Designing a minibinder for a bacterial sensor kinase

A phenylalanine sat in the middle of this binding site, on a helix whose face was lined with leucines. The target was a HAMP domain-containing sensor histidine kinase from Bacillaceae, or possibly one domain of it, and the binder was a three-helix protein of 65 residues. Nothing here was made or tested in a lab: every structure and every effect on binding was computed.

Target sequence: MKKEYIETIKNSAGRLKILLEDFFELSIIEQADYPLKMEIVKFNSLIIEALFGFYEEFNRRNIEPEIHIPDNDIMIMVDPSAVKRVVENLVINTIRYSTGDVTIHLRRINSVVQLKISNSVHQLSKQEVNLMFDRFYKADQTRTGSGTGLGLSIAKSLMEKMDGIIYAELKDNQLTMICEWESKYS

Starting binder: MTFEELIKKVKFPKALEILLETAKEDLELMQEAEEENGVSEELYEMVKDMKEIIEEIEKLIAEYN

Predicted complex (target, then binder):
């Protein structure tokens, strides 16, 4: 009895810490002078490196993602640390809510470099998809115990700083999160 | 960086309101646990720390008003 209350309190206090840290990160990113370090990178390698950091977590959750990254080099001007942070926030979301089917697709379509992460979800409404990048909606979900922080809002802010876009689509209980960057070398 | 140092760098007034509500809910759980199970050294420190966090957030909100 007494140990159960303390554990419940510790879990609740963890939500406060998550919210504080994530709002702090958003505050930093959204400063007008946020110091992006834009570099010409081999995007294929950057995405592979970011995904490899989740190898053990995928295995622990019994997730075998289908990863489709082309062999030909995709060269792009981005901030590599910001891209890795975006991928991290998307993958964490995917692992938490996936029912098992995860597909990751990188491709270049003319001047656009597109990263798609798809997973099966259980009962997700179109309204929830429309709000999934909204920091205050996600903060309320996290406060009430139904959310896991502001990671998608952080990803959106980083994408916008790099002049990219992020959006999501829901079709037949399949959530697809899409990131797009304009290639300056088209 | 401490909670107090981080909270002062949060630049969204609405975020401060959400953080305050979350902290007050946590304090209520701690105080209910004290009433039902008695005070432990761990629980005493948790209550003390949360009260300090709440006071700091309230001060920051007042500065925006």
């Amino acid at each position: 009895m007494k140990k159960e209350y303390i554990e419940t309190i510790k879990n609740s206090a963890g939500r406060l810490k998550i919210l504080l840290e994530d709002f702090f990160e958003l505050s930093i990113i959204e400063q007008a002078d946020y110091p992006l370090k834009m570099e010409i990178v081999k995007f294929n390698s950057l995405i592979i490196e970011a995904l490899f950091g989740f190898y053990e977590e995928f295995n622990r959750r019994n997730i075998e993602p289908e990863i489709h990254i082309p062999d030909n080099d995709i060269m792009i001007m981005v901030d590599p640390s910001a891209v890795k942070r975006v991928v991290e926030n998307l993958v964490i979301n995917t692992i938490r809510y996936s029912t098992g089917d995860v597909t990751i697709h990188l491709r270049r379509i003319n001047s656009v470099v597109q990263l798609k992460i798809s997973n099966s979800v259980h009962q997700l409404s179109k309204q929830e998809v429309n709000l999934m990048f909204d920091r205050f909606y996600k903060a309320d979900q996290t406060r009430t115990g139904s959310g896991t922080g502001l990671g998608l809002s952080i990803a959106k802010s980083l994408m916008e700083k790099m002049d990219g876009i992020i959006y999501a689509e829901l079709k037949d209980n399949q959530l697809t999160m899409i990131c797009e960057w304009e290639s300056k070398y088209s | 960086m401490t909670f107090e140092e981080l909270i002062k760098k949060v630049k969204f007034p609405k975020a401060l309101e959400i953080l305050l509500e979350t902290a007050k809910e946590d304090l209520e759980l701690m105080q209910e646990a004290e009433e039902e199970n008695g005070v432990s050294e761990e629980l005493y420190e948790m209550v003390k720390d949360m009260k300090e966090i709440i006071e700091e957030i309230e001060k920051l909100i007042a500065e925006y008003n």

That phenylalanine, the target's F23, formed a nonpolar patch with L16, L19, L20 and F24. The binder covered it with its first helix, the following loop and the start of its second helix. The second helix ran on past the target's S12 toward I9 and Y5, while the third touched the site more lightly. Each step below mutated the parent, meaning the best design up to that point.

1. I to F at position 7 was predicted to be deleterious. In the parent, the binder's I7 rested against the target's L20, but with phenylalanine there the binder could not be placed reliably. A ring is bulkier and more rigid than isoleucine, and it may not have fit the available space. The parent stayed.

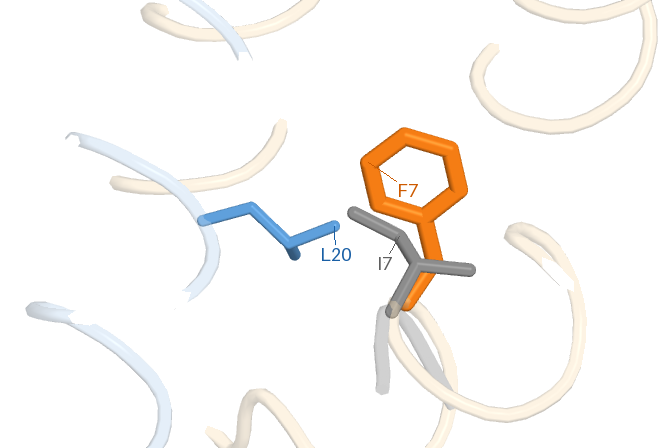
I to F at position 7 beside the target's L20, with the old side chain in gray, the new one in orange and the target in blue. Dashes in these pictures mark polar contacts in a single prediction; the text goes by what most predictions agree on, which may be fewer bonds.

2. A to L at position 15 gave a large predicted loss. The binder's A15, early in the second helix, lay directly against the target's F23, and the leucine variant had no dependable binding mode. Alanine probably suited this spot because its single methyl group let the helix come close to the ring. It was kept.

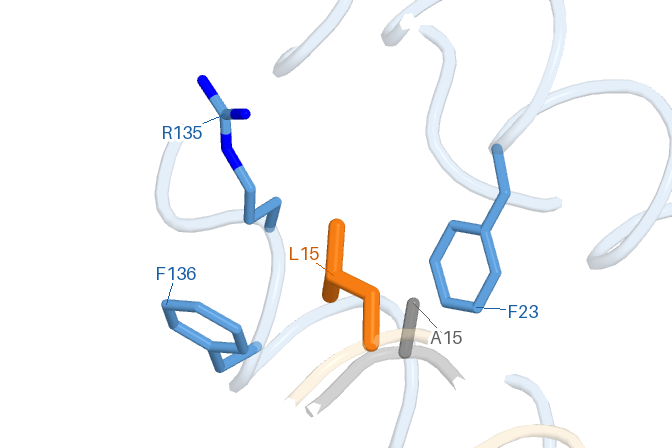
A to L at position 15, with the target's F23, R135 and F136.

3. L to K at position 6 was predicted to be strongly beneficial. From the first helix, leucine had touched the target's L20 and F24. Lysine kept both contacts and added a salt bridge to the target's E21, and farther off the binder's N37 met the target's Y5. Lysine likely suited this edge of the patch because its hydrocarbon stem could cover nonpolar residues while its charged tip reached an acid. This design became the parent.

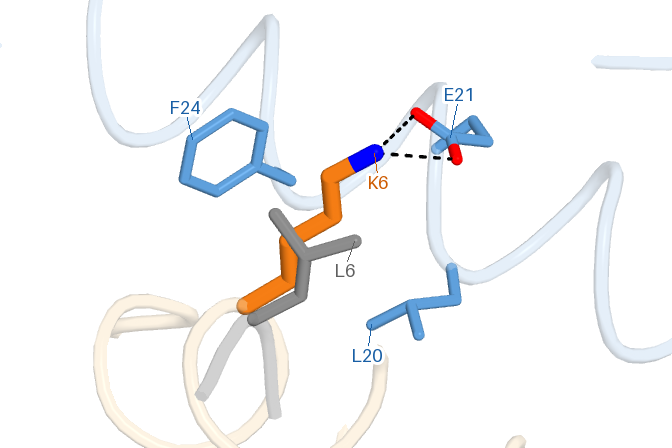
L to K at position 6, with the target's L20, E21 and F24.

4. K to M at position 11 scored below the parent. This loop residue hydrogen-bonded to the target's S27 through its backbone. Methionine preserved the bond and also leaned against S27, but the binder's neighboring F12 lost touch with the target's F23. The extra contact may not have made up for that change in the loop, and the mutation was dropped.

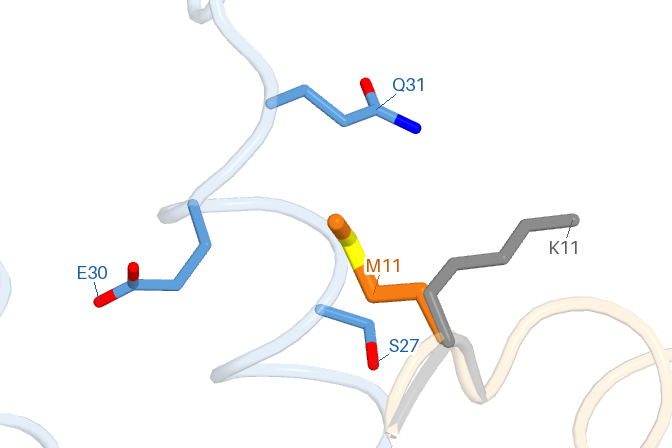
K to M at position 11, with the target's S27, E30 and Q31.

5. K to S at position 11 was predicted to destabilize the complex severely. No trustworthy placement of the binder emerged, although serine has the same backbone groups for bonding to the target's S27. With both replacements faring worse, lysine's length and charge may have mattered, but its contacts did not show how. K11 remained.

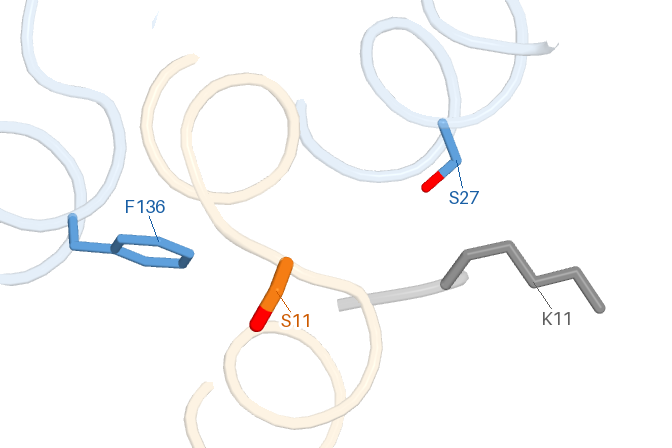
K to S at position 11, laid onto the parent's pose, with the target's S27 and F136.

6. A to V at position 33 scored far below the parent. The binder's A33, late in the second helix, sat against the target's Y5, and with valine the docking became uncertain. Valine is wider than alanine and less comfortable in a helix, so either crowding or a weakened helix could have been responsible. Alanine stayed.

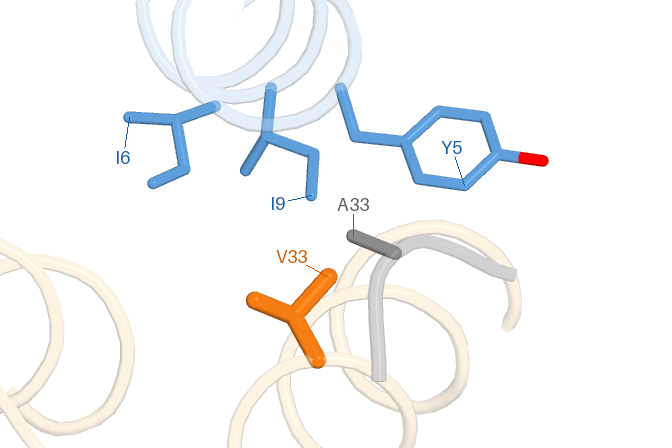
A to V at position 33, with the target's Y5, I6 and I9.

7. F to I at position 3 brought a large predicted loss. The binder's F3 had covered the target's L16 and L20, whereas isoleucine touched the target's L19 in a shifted pose. The binder's E4 and I7 now reached F136, but its M1 left F24 and its K6 left both L20 and E21. The broad ring seemed to have held the first helix in register, and it was retained.

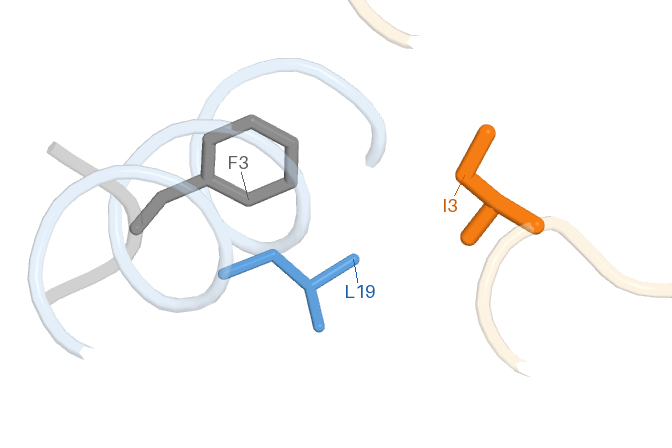
F to I at position 3, with the parent laid onto the new pose and the target's L19 drawn.

8. N to L at position 37 was predicted to be neutral. At the end of the binder's second helix, asparagine had touched the target's M1 and Y5, while leucine touched K2 instead. Trading these peripheral contacts apparently mattered little, and the parent was unchanged.

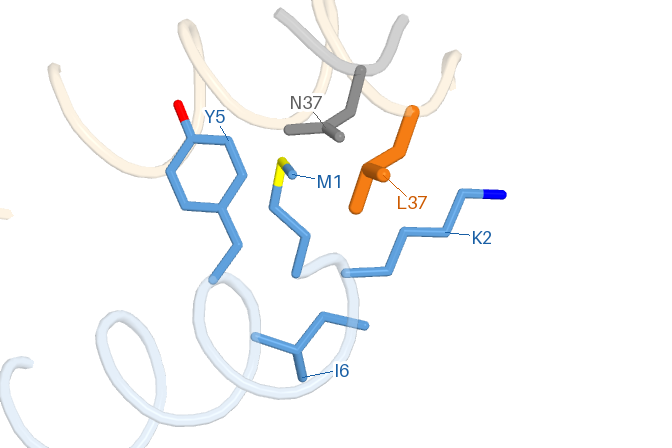
N to L at position 37, with the target's M1, K2, Y5 and I6.

9. T to Q at position 22 was predicted to stabilize the complex. Threonine, midway along the second helix, had rested against the target's L16 and R143. Glutamine held those contacts and added hydrogen bonds to the target's S12 and R143. Its longer reach and its amide, which can both donate and accept hydrogen bonds, plausibly suited this border between nonpolar and polar surface. The mutation was carried forward.

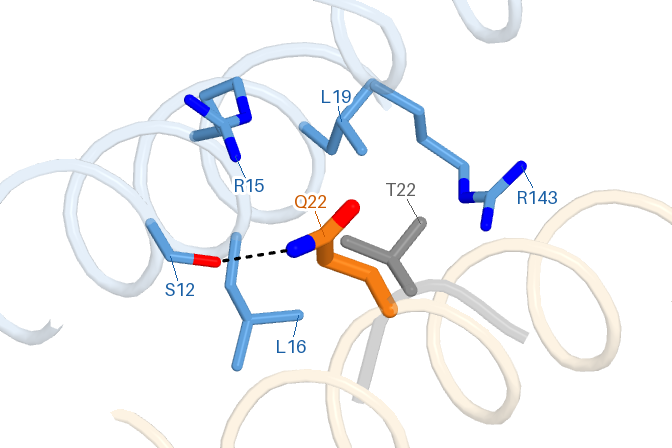
T to Q at position 22, with the target's S12, R15, L16, L19 and R143.

10. K to Q at position 9 scored about level with the parent. Both side chains lay against the target's F24 from the end of the binder's first helix. That contact probably relied on the hydrocarbon stem they share, with little need for a charge. The parent was not replaced.

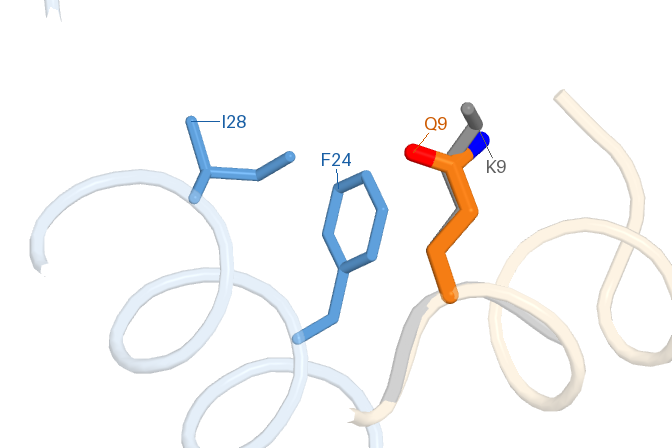
K to Q at position 9, with the target's F24 and I28.

11. F to S at position 3 was predicted to be highly deleterious. Without the ring that had spanned the target's L16 and L20, the binder found no well-defined position. Serine offers almost no nonpolar surface, and together with step 7 this suggested that the two leucines needed a large, flat partner. F3 was kept.

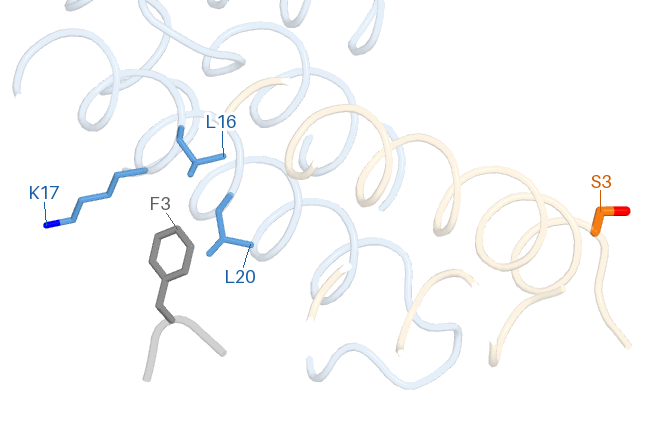
F to S at position 3, laid onto the parent's pose, with the target's L16, K17 and L20.

12. L to D at position 43 led to a predicted loss. Leucine, in the third helix, had only grazed the target's I9, and aspartate touched Y5. The binder's F12, I18 and Q22 picked up contacts, but its L19 lost the target's L16, and its E42 lost a salt bridge to the target's K10. A charge in this nonpolar neighborhood may have disturbed how the helices sat. The mutation was discarded.

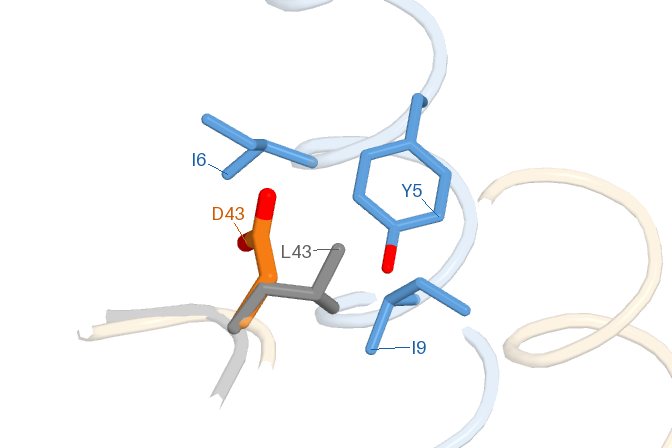
L to D at position 43, with the target's Y5, I6 and I9.

13. K to Q at position 9, together with D to T at position 26, produced a predicted gain. Q9 touched the target's F24 as lysine had. T26, in the second helix, kept aspartate's hydrogen bond to the target's S12 and added contact with A13. Nearby, the binder's Q22 gained a hydrogen bond to the backbone of S12 and contacts with the target's R15 and L19. Since the mutation at position 9 had been neutral alone on the same parent, threonine was the likelier cause, perhaps because an uncharged hydroxyl is easier to bury than a carboxylate. Both mutations entered the new parent.

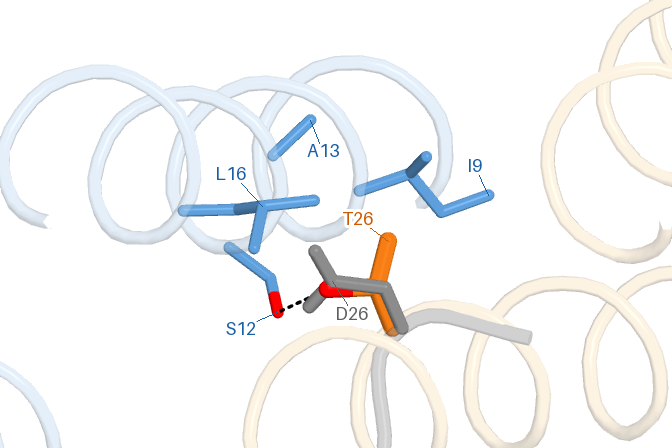
D to T at position 26, with the target's I9, S12, A13 and L16.

14. F to P at position 12, combined with A to L at position 23, was predicted to destabilize the complex greatly. The binder's F12 had reached from the loop to the target's F23, L26, S27, E30 and R135, and its A23 had lain against L16. The variant could not be docked with any certainty. Proline removed a well-connected ring and constrained the backbone, while leucine added bulk at a close contact. Either could have been responsible, and neither was kept.

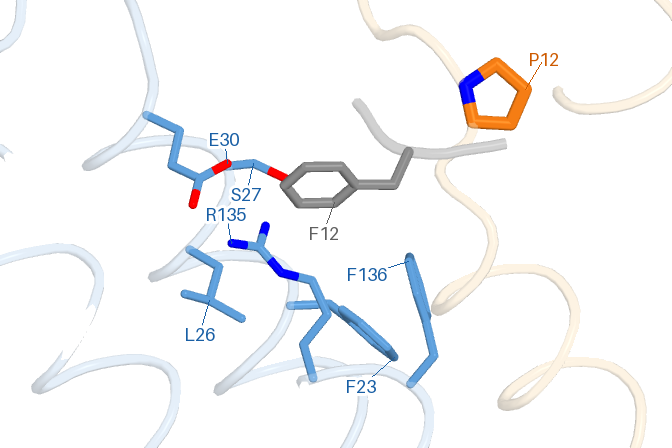
F to P at position 12, laid onto the parent's pose, with the target's F23, L26, S27, E30, R135 and F136.

15. E to K at position 63 scored far below the parent. The binder's E63, near the end of the third helix, had no consistent contact with the target, yet the charge reversal left the binding mode unresolved. The contacts did not explain this result. Glutamate stayed.

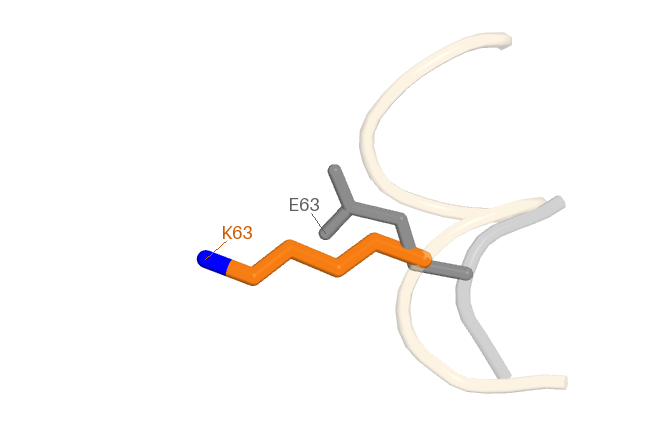
E to K at position 63, laid onto the parent's pose, with no target residue near enough to draw.

16. I to E at position 18 caused a large predicted loss. From the second helix, isoleucine had touched the target's F23, F136 and A139, of which glutamate kept only F23. The binder's Q22 also lost the target's L19 and R143, and its E25 lost a salt bridge to R143. An acid was probably a poor match for this nonpolar pocket, loosening the contacts along the helix. I18 was retained.

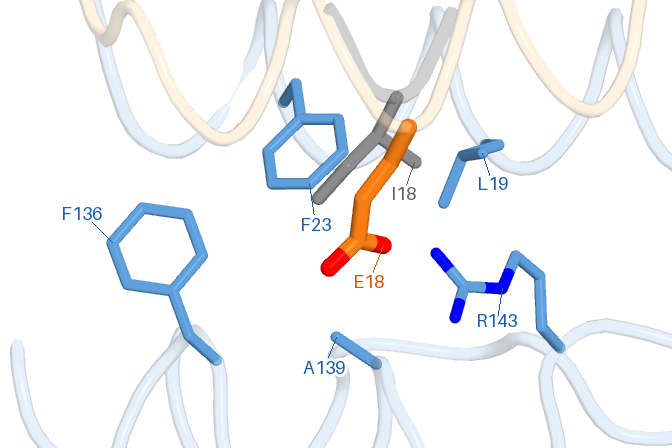
I to E at position 18, with the target's L19, F23, F136, A139 and R143.

17. E to R at position 21, along with L to V at position 43, was predicted to be neutral. The binder's E21 had formed a salt bridge with the target's R143. Arginine still touched R143, but put two positive charges close together. At position 43, leucine had contacted the target's M1, whereas valine only brushed Y5 and I6. Either the salt bridge contributed little or the two mutations offset each other. The parent stayed.

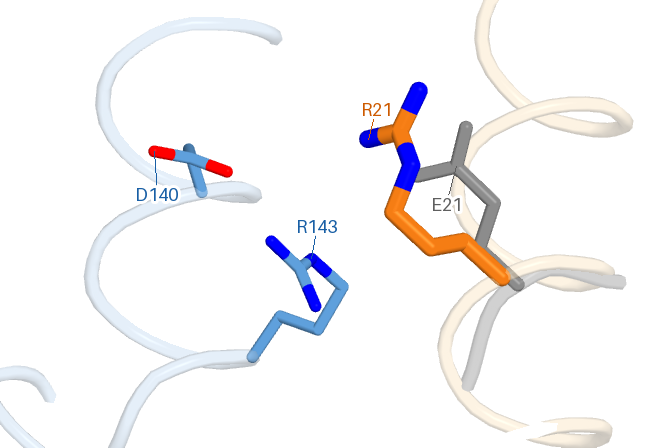
E to R at position 21, with the target's D140 and R143.

The best design was the one from step 13. It scored far above the starting binder, had a confidently modelled interface, and carried four mutations: L to K at position 6, K to Q at position 9, T to Q at position 22 and D to T at position 26.

Final binder: MTFEEKIKQVKFPKALEILLEQAKETLELMQEAEEENGVSEELYEMVKDMKEIIEEIEKLIAEYN

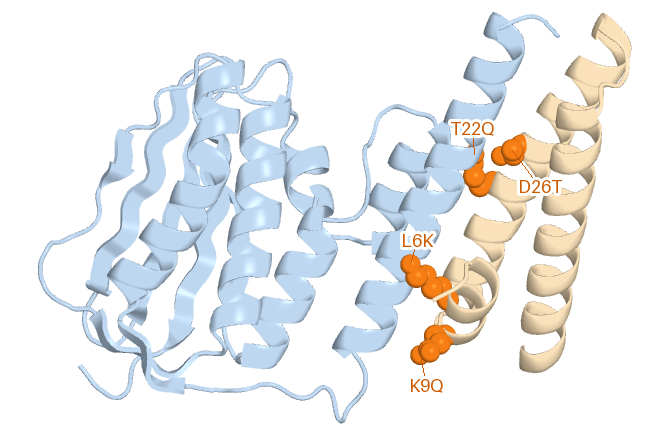
The final complex, with the target in pale blue, the binder in pale orange and the side chains that differ from the start as orange spheres.

For this target, the predictions favored a closely fitted nonpolar core. On the binder, that meant an aromatic ring at position 3 over the target's L16 and L20, isoleucine at position 7 against L20, and isoleucine at position 18 among F23, F136 and A139. Alanine was preferred at positions 15 and 33, facing the target's F23 and Y5. The binder's F12, L19 and A23 also lay in the interface, though none was mutated alone.

The predicted gains came from polar side chains bordering that core: lysine at position 6 to reach the target's E21, glutamine at position 22 to hydrogen-bond with S12, and probably threonine at position 26 beside S12 and A13. Lysine was also favored at position 11, while positions 9 and 37 tolerated the swaps tried. The predictions argued against added bulk at positions 7, 15 and 33, a smaller side chain at position 3, an acid at position 18 or 43 and, for reasons that remained unclear, a charge reversal at position 63.